# Fitting a nanobody to a Paracoccus META domain-containing protein

The site on this META domain-containing protein from Paracoccus mixes arginines, hydroxyl groups and nonpolar side chains across strands and loops. A binder that covers it must replace the water around the polar groups while fitting closely against the rest.

All structures and binding effects described here are computed, and none has been measured.

Target sequence: MIRPAVTLLAALTALAACEPVPSANGLTGNVPLESYYLVGIGQDAVPERNMAVRFTGNQILGSGPCNSFTATNAAALPAIQVTNFVPTSAPCGEARQEQRFFEAVRSATSADYQGGVLLVKGPTYMQFEPGRPL

Starting nanobody: QVQLVESGGGLVQAGASLRLSCAASGSPAGFKKFDFGWYRQAPGKQRELVAAIISTTGSKNYADSVKGRFTISRDRAKNMVYLQMNSLKPEDTAVYYCNFEAITRGMLYLSWGQGTQVTVSS

Here is the predicted structure of the unmutated complex.
Amino acid sequence: MIRPAVTLLAALTALAACEPVPSANGLTGNVPLESYYLVGIGQDAVPERNMAVRFTGNQILGSGPCNSFTATNAAALPAIQVTNFVPTSAPCGEARQEQRFFEAVRSATSADYQGGVLLVKGPTYMQFEPGRPL
Amino acid sequence: QVQLVESGGGLVQAGASLRLSCAASGSPAGFKKFDFGWYRQAPGKQRELVAAIISTTGSKNYADSVKGRFTISRDRAKNMVYLQMNSLKPEDTAVYYCNFEAITRGMLYLSWGQGTQVTVSS
């Protein structure tokens, strides 16, 4: 019996398998920090992709057809409670579409990212697709 | 606001090359962090990202279907964005759109061009 040292290494590997990995995103908090283009609102498609949101820290940034907004999420993702919603005030030929989008954002209650699609839920349901990484 | 106008589309045969241009106006240089993208939309399909270029780093990103054939570039002096399209295939037939996206002072800005048609015949 000439090589007894191998058994000691197996015990160390078993202990290392239990170390926690730093979580970049939890299951319910894994909304990637990038732009999302609106592709559906309520039962309507949005093929123009002229409306977008971005989640960054506790902020929600958005762009409608004419105006942008900033807002604070007073909850923690996946929960949403919009506060401090501040839009710009440019004249807008698509005001009804923009107001519908802004109200859907203001009234949002949760987000769910699955299968490359972001769902934002509330009184008005929204579906987003990822834009591009920044 | 940034305004975008695409040009350079047309009808070509498979295997040919085209260069699309996107003229940007309305002070894109006034934004600190911004990028340009080329998207395309074929009939009956959703608009898809083709290529993007990040203004601050010069980083480029491509859809898998065009990687190695298409090149995005920017001329900062002329405020132009280009898409060089080589080895064109019939499946590249689409309306091509230039897109601008930026964040400054906490605001998200988004602009689209009107599009330019590219048709690749077999």
């Amino acid at each position: 019996m000439i090589r007894p040292a191998v058994t000691l290494l197996a015990a160390l590997t078993a202990l290392a398998a239990c170390e926690p990995v730093p979580s970049a995103n939890g299951l319910t908090g894994n909304v990637p920090l990038e732009s999302y283009y609106l592709v559906g609102i309520g039962q309507d498609a949005v093929p123009e992709r002229n409306m977008a949101v971005r989640f960054t820290g506790n902020q929600i940034l958005g762009s409608g057809p004419c105006n942008s907004f900033t807002a604070t999420n007073a909850a923690a993702l996946p929960a949403i409670q919009v506060t401090n919603f501040v839009p710009t005030s440019a004249p807008c030929g698509e005001a009804r579409q923009e107001q519908r989008f802004f109200e859907a954002v203001r009234s949002a209650t949760s987000a769910d990212y699955q299968g490359g699609v972001l769902l934002v839920k509330g009184p008005t349901y929204m579906q987003f697709e990822p834009g591009r990484p920044l | 606001q940034v305004q975008l106008v695409e040009s350079g589309g047309g009808l070509v045969q498979a295997g040919a090359s085209l260069r699309l241009s996107c003229a940007a106006s309305g002070s894109p240089a006034g934004f600190k962090k911004f990028d340009f993208g080329w998207y395309r939309q074929a009939p009956g399909k959703q608009r898809e990202l083709v290529a993007a270029i990040i203004s601050t780093t010069g980083s480029k990103n491509y859809a898998d279907s065009v990687k190695g054939r298409f090149t995005i570039s920017r001329d900062r002096a002329k405020n132009m964005v280009y898409l060089q399209m080589n080895s064109l295939k019939p499946e590249d037939t689409a309306v091509y759109y230039c897109n601008f996206e930026a964040i400054t002072r906490g605001m998200l800005y988004l602009s689209w061009g009107q599009g330019t048609q590219v048709t690749v015949s077999s």

Residues are numbered sequentially along each chain, not by an antibody scheme. Each step alters the template, meaning the best design so far.

## 1. Glu101Asp/Gly106Asn

Glu101Asp/Gly106Asn, both in CDR3, renders the binder far more potent in the prediction. Like the glutamate, Asp101 hydrogen-bonds to target Ser35 and Tyr37 and forms a salt bridge with Arg54, but it also pairs with target Arg132. Binder Asp35 trades its own salt bridge to that arginine for a backbone hydrogen bond. Gly106 only grazed the target, whereas Asn106 hydrogen-bonds to its Gln59. Either change could contribute, and both enter the template.

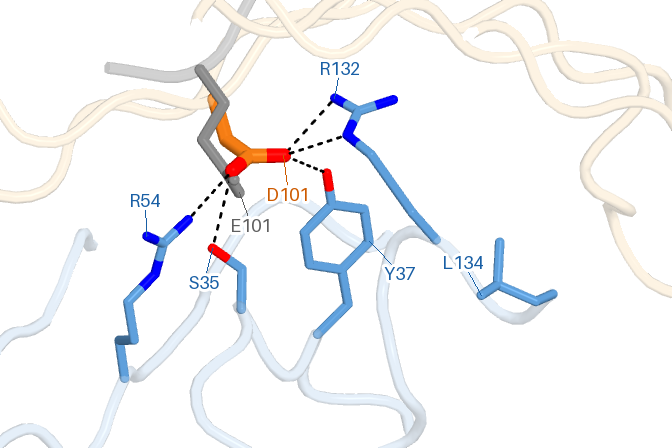
Glu101Asp near target Ser35, Tyr37, Arg54 and Arg132, with the old side chain gray, the new one orange and target residues blue. The close-ups each come from a single predicted structure, whose polar contacts are dashed; the description keeps to bonds found in a majority of the models.

## 2. Leu108Asp

Against the target, Leu108Asp makes for a much worse predicted binder. This CDR3 leucine lies against target Ala52, Val53, Leu61, Gly62 and Ser63, and the variant has no reliable binding mode. Burying a carboxylate on this largely nonpolar patch probably costs too much desolvation.

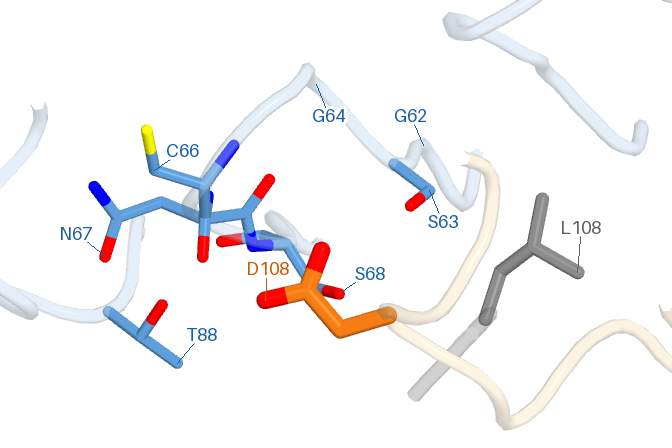
Leu108Asp overlaid on the earlier pose, near target Gly62, Ser63 and Ser68.

## 3. Ala102Gly

Grafting Ala102Gly onto the template improves its predicted grip. The CDR3 alanine makes no lasting contact, and the glycine only brushes target Arg54. Nearby, however, binder Asp101 now rests against target Tyr37, and binder Leu108 against target Arg54. Losing the methyl group may let the loop settle closer. Gly102 joins Asp101 and Asn106 in the template.

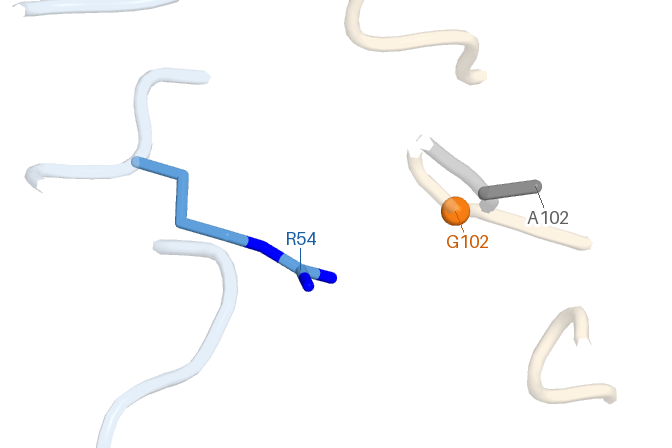
Ala102Gly beside target Arg54.

## 4. Phe100Gly

Phe100Gly yields a binder predicted to be about equivalent to the template. Either residue at this CDR3 position only skims target Arg132, suggesting that the ring adds little to the interface. Binder Ile54 loses contact with target Arg132, and Asn106 its bond to target Gln59, at no evident cost. The template keeps Phe100.

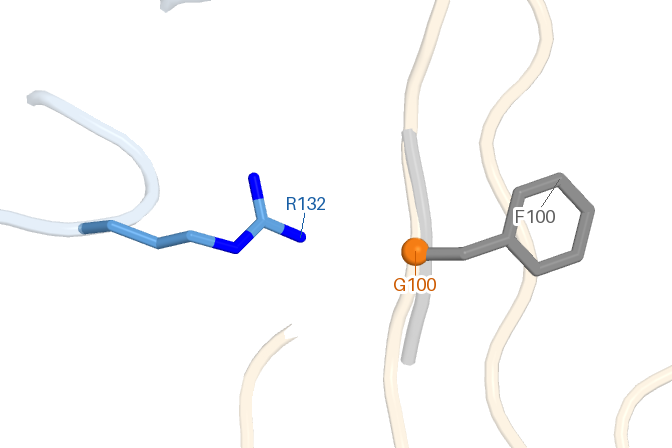
Phe100Gly beside target Arg132.

## 5. Leu108Ile

Leu108Ile renders the modelled binder far less potent. Isoleucine touches the same target residues and keeps the backbone hydrogen bond to target Ser68, so its own contacts do not explain the loss. Elsewhere, binder Asp101 loses its packing against target Tyr37 and its salt bridge to Arg132. Branching next to the backbone may shift CDR3, making shape as important here as hydrophobicity.

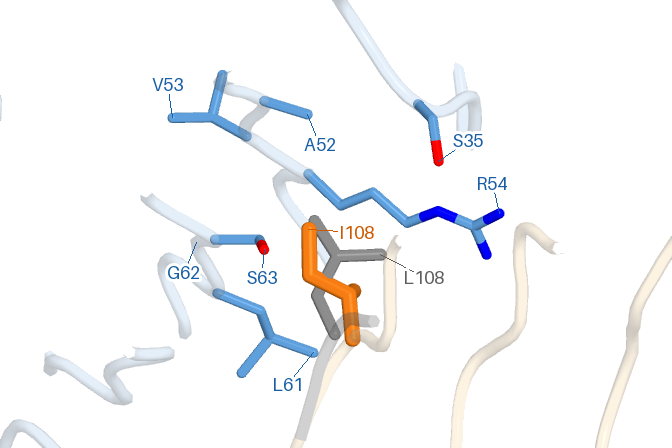
Leu108Ile among target Ala52, Val53, Arg54, Leu61, Gly62 and Ser63.

## 6. Asn99Phe

Asn99Phe is expected to make a much worse binder. In CDR3, the Asn99 amide hydrogen-bonds to target Tyr37 and Arg132. Phenylalanine can replace neither bond and finds no stable contact, while binder Leu49 and Asn61 lose touch with target Pro133 and Leu134, respectively. The position appears to need a compact polar group.

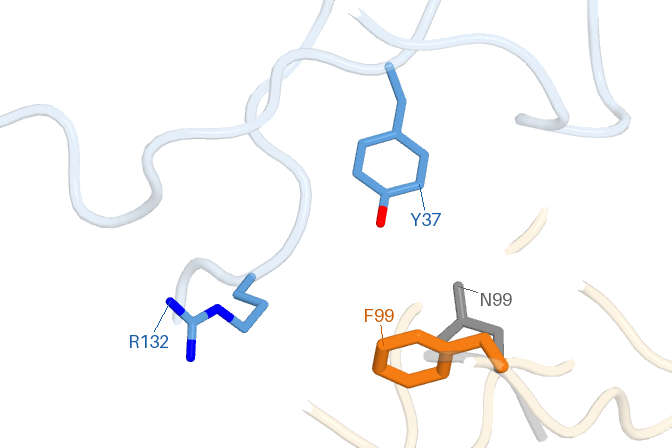
Asn99Phe with target Tyr37 and Arg132.

## 7. Gly37Asp/Asn99His

Adding Gly37Asp/Asn99His greatly loosens the template's computed grip. In CDR1, Asp37 forms a salt bridge with target Arg132, which the glycine scarcely reached. His99 bonds to and leans on target Tyr37 but lacks the asparagine's bond to Arg132. The two effects cannot be separated, but an added salt bridge clearly does not guarantee a better prediction.

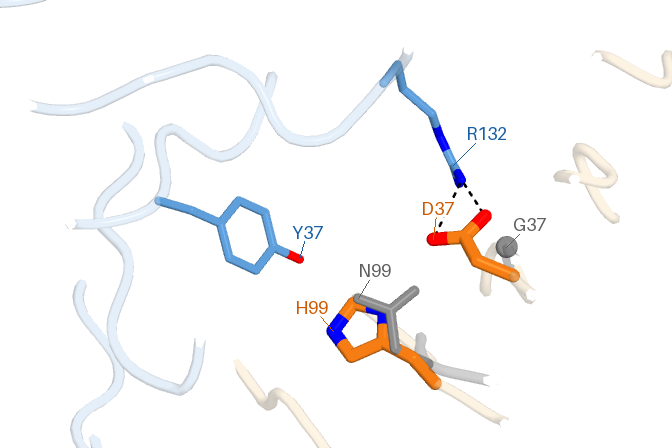
Gly37Asp/Asn99His with target Tyr37 and Arg132.

## 8. Gly102Arg/Leu110Met

Gly102Arg/Leu110Met yields a far looser predicted binder, with no dependable placement on the target. In the template, Gly102 sits by target Arg54, and CDR3's Leu110 lies against target Tyr37, Asn50 and Met51. Arginine could bring crowding and charge repulsion, and methionine could fit less snugly, but neither can be singled out.

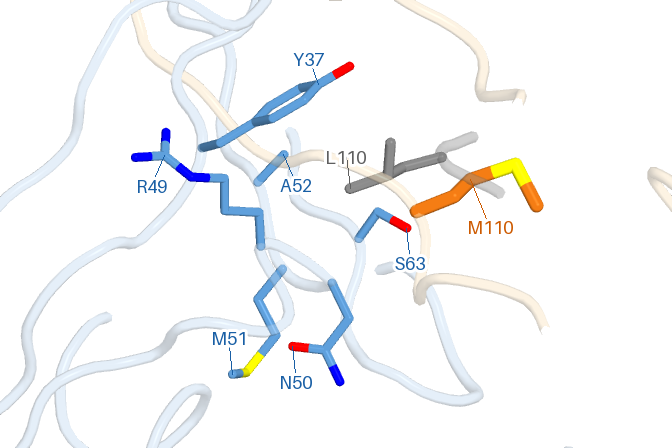
Leu110Met overlaid on the earlier pose, near target Tyr37, Asn50 and Met51.

## 9. Asp35Thr/Asp101Glu

Asp35Thr/Asp101Glu renders the binder much less potent in the model. In CDR1, Thr35 preserves the aspartate's contacts with target Arg132 and adds a hydrogen bond to the backbone of target Pro133. Glu101 still bonds to target Ser35 and Tyr37 and touches Leu134, but the salt bridges to Arg54 and Arg132 are gone. Together the changes seem to leave these arginines poorly compensated.

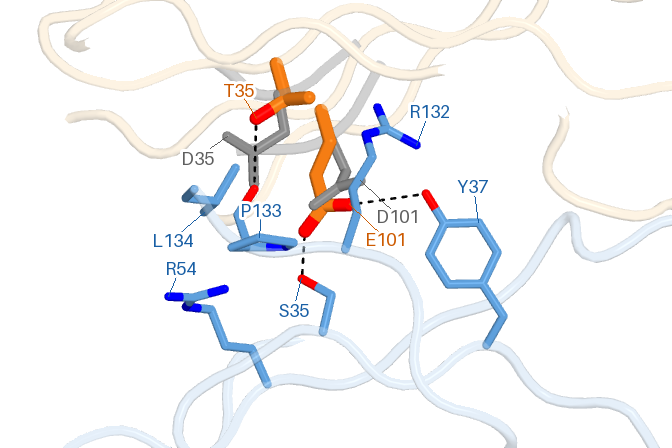
Asp35Thr/Asp101Glu with target Ser35, Tyr37, Arg54, Arg132 and Pro133.

## 10. Leu110Glu

Leu110Glu makes for a far worse predicted binder. Leucine covers target Tyr37, Asn50 and Met51, whereas the glutamate variant cannot be placed with confidence. Although the site carries several arginines, this spot probably favors nonpolar cover over a partly buried charge.

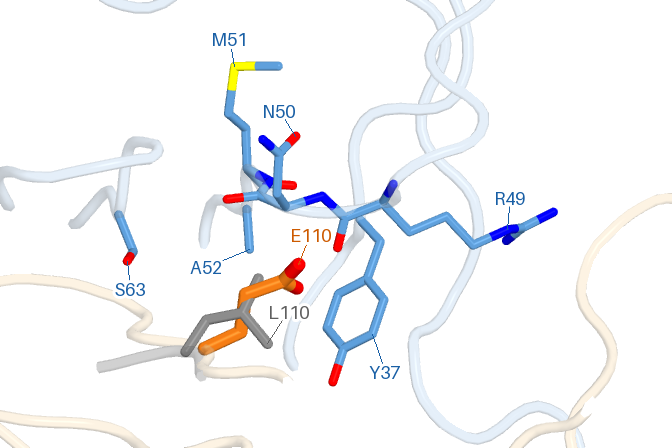
Leu110Glu overlaid on the earlier pose, near target Tyr37, Asn50 and Met51.

## 11. Asn99Gly

Grafting Asn99Gly onto the template sharply loosens its expected grip. The amide linking target Tyr37 and Arg132 disappears, and no trustworthy complex emerges. Since removing the side chain fares badly, as does enlarging it, asparagine's particular reach and hydrogen bonding seem to matter.

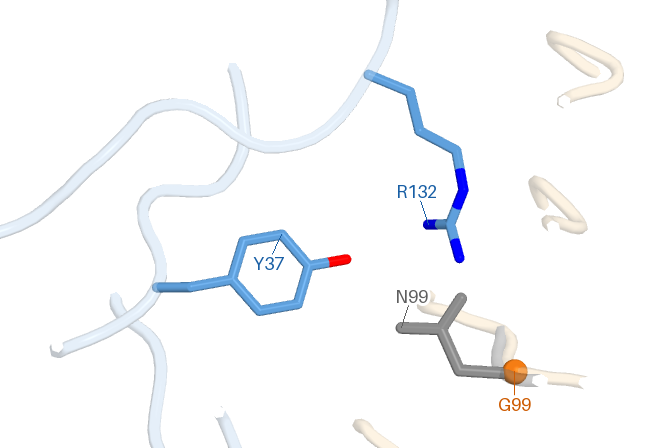
Asn99Gly with target Tyr37 and Arg132.

## 12. Asp101Glu

Asp101Glu on its own yields a looser predicted binder. Glutamate keeps the aspartate's contacts with target Ser35 and Tyr37 but pairs with neither Arg54 nor Arg132. The extra methylene probably puts the carboxylate out of register. This reversal supports a role for Asp101 in the gain at step 1, although glutamate did reach target Arg54 in the starting design.

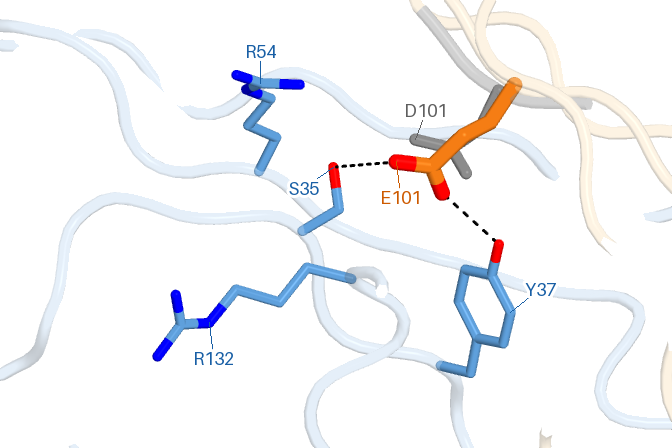
Asp101Glu among target Ser35, Tyr37, Arg54 and Arg132.

## 13. Asp101Trp

Asp101Trp is predicted to render the binder far less potent. A bulky, neutral indole replaces the carboxylate that joins target Ser35, Tyr37, Arg54 and Arg132, and the binding mode becomes uncertain. Lost charge pairing and crowding are both plausible causes.

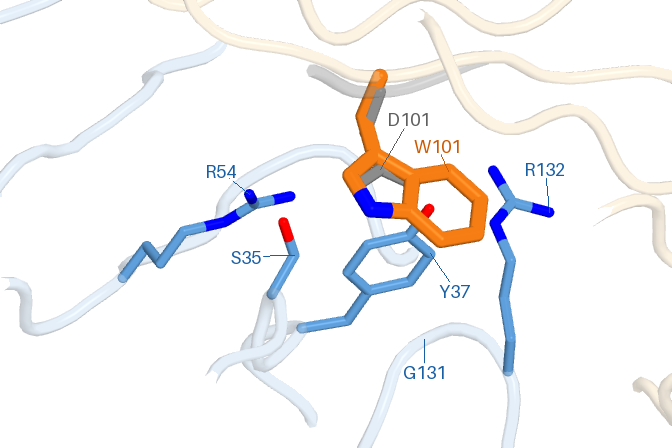
Asp101Trp overlaid on the earlier pose, among target Ser35, Tyr37, Arg54 and Arg132.

## 14. Asp35Thr

Asp35Thr alone makes for a worse binder in the calculation. Unlike the aspartate, and unlike Thr35 in step 9, this threonine has no persistent contact with target Arg132. Binder Asn99 also loses its bond to target Tyr37, and binder Leu49 and Asn61 leave target Leu134. Aspartate may help organize the interface around the target's C-terminal tail.

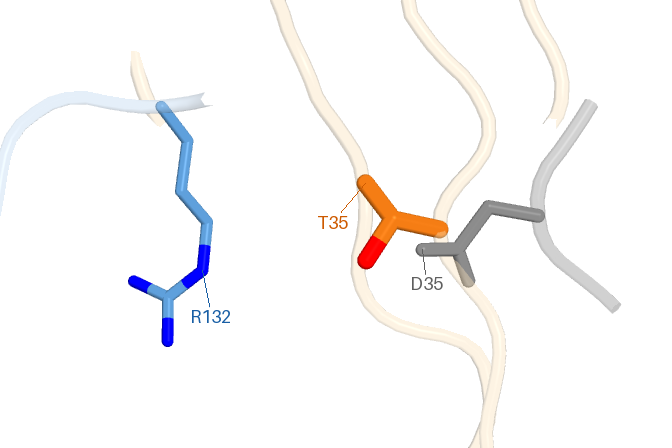
Asp35Thr beside target Arg132.

## 15. Asp35Glu

Introducing Asp35Glu loosens the template's predicted grip. Glu35 gains a salt bridge with target Arg132 but loses the backbone hydrogen bond and approaches the like-charged target Glu34. Binder Asp101 meanwhile gives up its own bridge to that arginine. Keeping the charge is apparently insufficient when the side chain is longer.

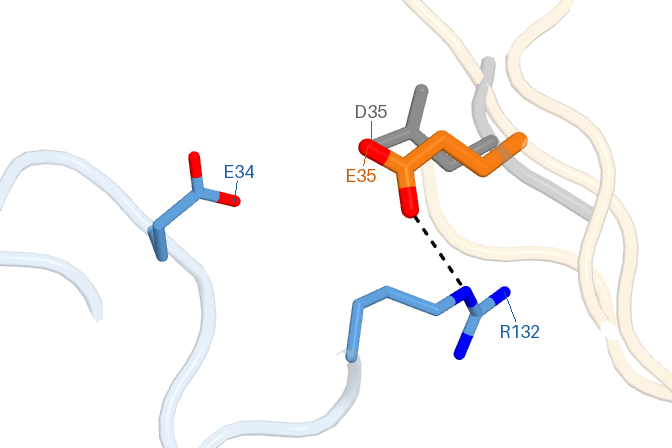
Asp35Glu with target Glu34 and Arg132.

## 16. Phe36Tyr/Asp101Ile

Phe36Tyr/Asp101Ile yields a much looser modelled binder, whose position on the target is unresolved. CDR1's Phe36 has only marginal contact with target Arg132, whereas isoleucine at 101 can make none of the aspartate's side-chain hydrogen bonds or salt bridges. That loss is the likelier cause, though Tyr36 is not tested alone.

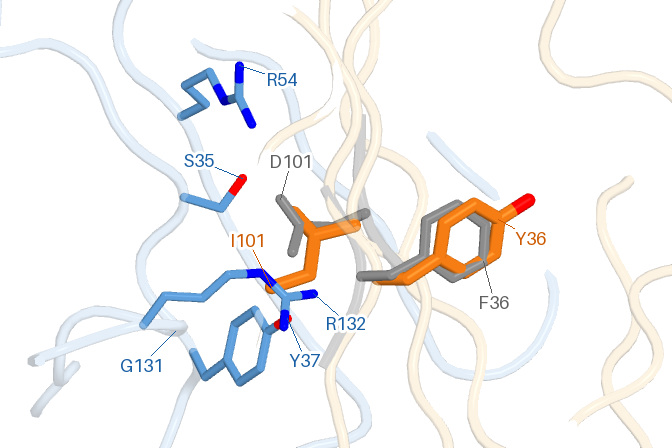
Phe36Tyr/Asp101Ile overlaid on the earlier pose, near target Ser35, Tyr37, Arg54 and Arg132.

## 17. Asp35Tyr

Asp35Tyr renders the binder less potent in the prediction. Tyrosine still lies against target Arg132 and adds a hydrogen bond to target Tyr37. However, the backbone bond to Arg132 is lost, as is binder Asn99's bond to that arginine. As with threonine and glutamate, the replacement seems to disturb the network around it.

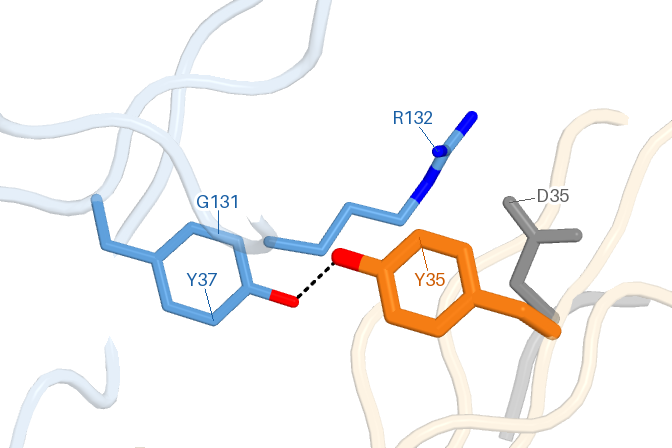
Asp35Tyr with target Tyr37, Gly131 and Arg132, the old binder overlaid on the new pose.

## 18. Gly102Pro

Gly102Pro makes for a far worse predicted binder, with no convincing docked arrangement. Glycine makes only glancing contact with target Arg54, so little direct interaction is at stake. Proline restricts the backbone and adds bulk, probably preventing the loop shape that glycine adopts more readily than alanine.

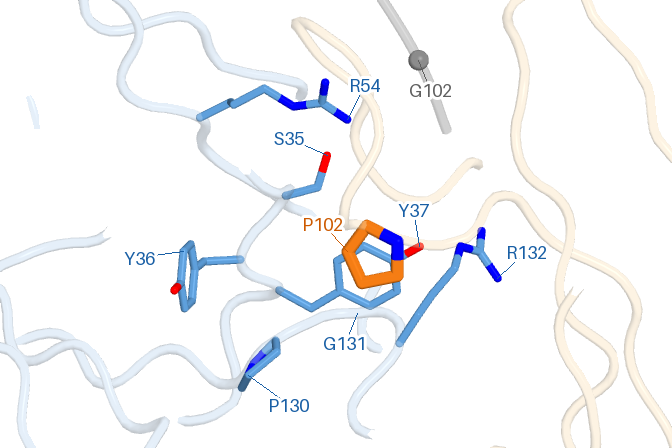
Gly102Pro overlaid on the earlier pose, near target Tyr37, Arg54 and Arg132.

## What this target wants from a binder

The best design is the template from step 3, carrying Glu101Asp/Ala102Gly/Gly106Asn. Its modelled interface is confident, and it is predicted to bind far better than the start.

Final nanobody: QVQLVESGGGLVQAGASLRLSCAASGSPAGFKKFDFGWYRQAPGKQRELVAAIISTTGSKNYADSVKGRFTISRDRAKNMVYLQMNSLKPEDTAVYYCNFDGITRNMLYLSWGQGTQVTVSS

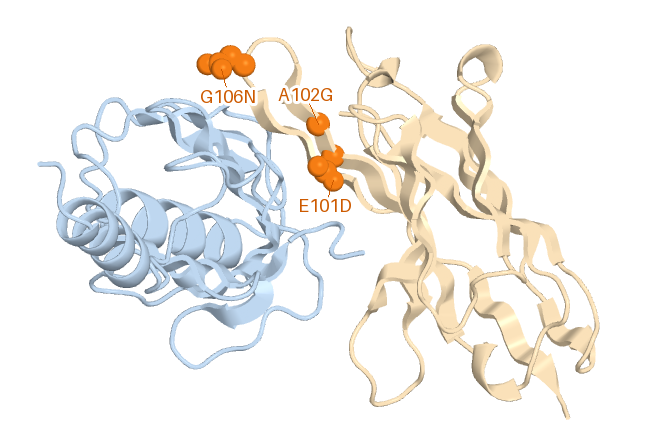
The final complex, with the target pale blue, the binder pale orange and side chains that differ from the start as orange spheres.

The predictions favor short polar side chains at the center of the interface. Binder Asp101 engages target Ser35, Tyr37, Arg54 and Arg132, Asn99 links target Tyr37 and Arg132, and Asp35 lies against that same arginine. Glycine is preferred at binder position 102, probably for the backbone shape it allows.

Beside this network, they favor leucine at binder position 108, over the target strands around Ala52 and Leu61, and at 110, against target Tyr37 and Met51. Binder Asn106 reaches target Gln59, but its separate value is untested, and the ring of binder Phe100 appears dispensable.

The changes to avoid are longer or nonpolar replacements for the central polar residues, loss of the amide at 99, acids at either leucine, isoleucine at 108 and proline at 102. In these models, a new salt bridge or hydrogen bond does not make up for disturbing the existing network around target Arg132.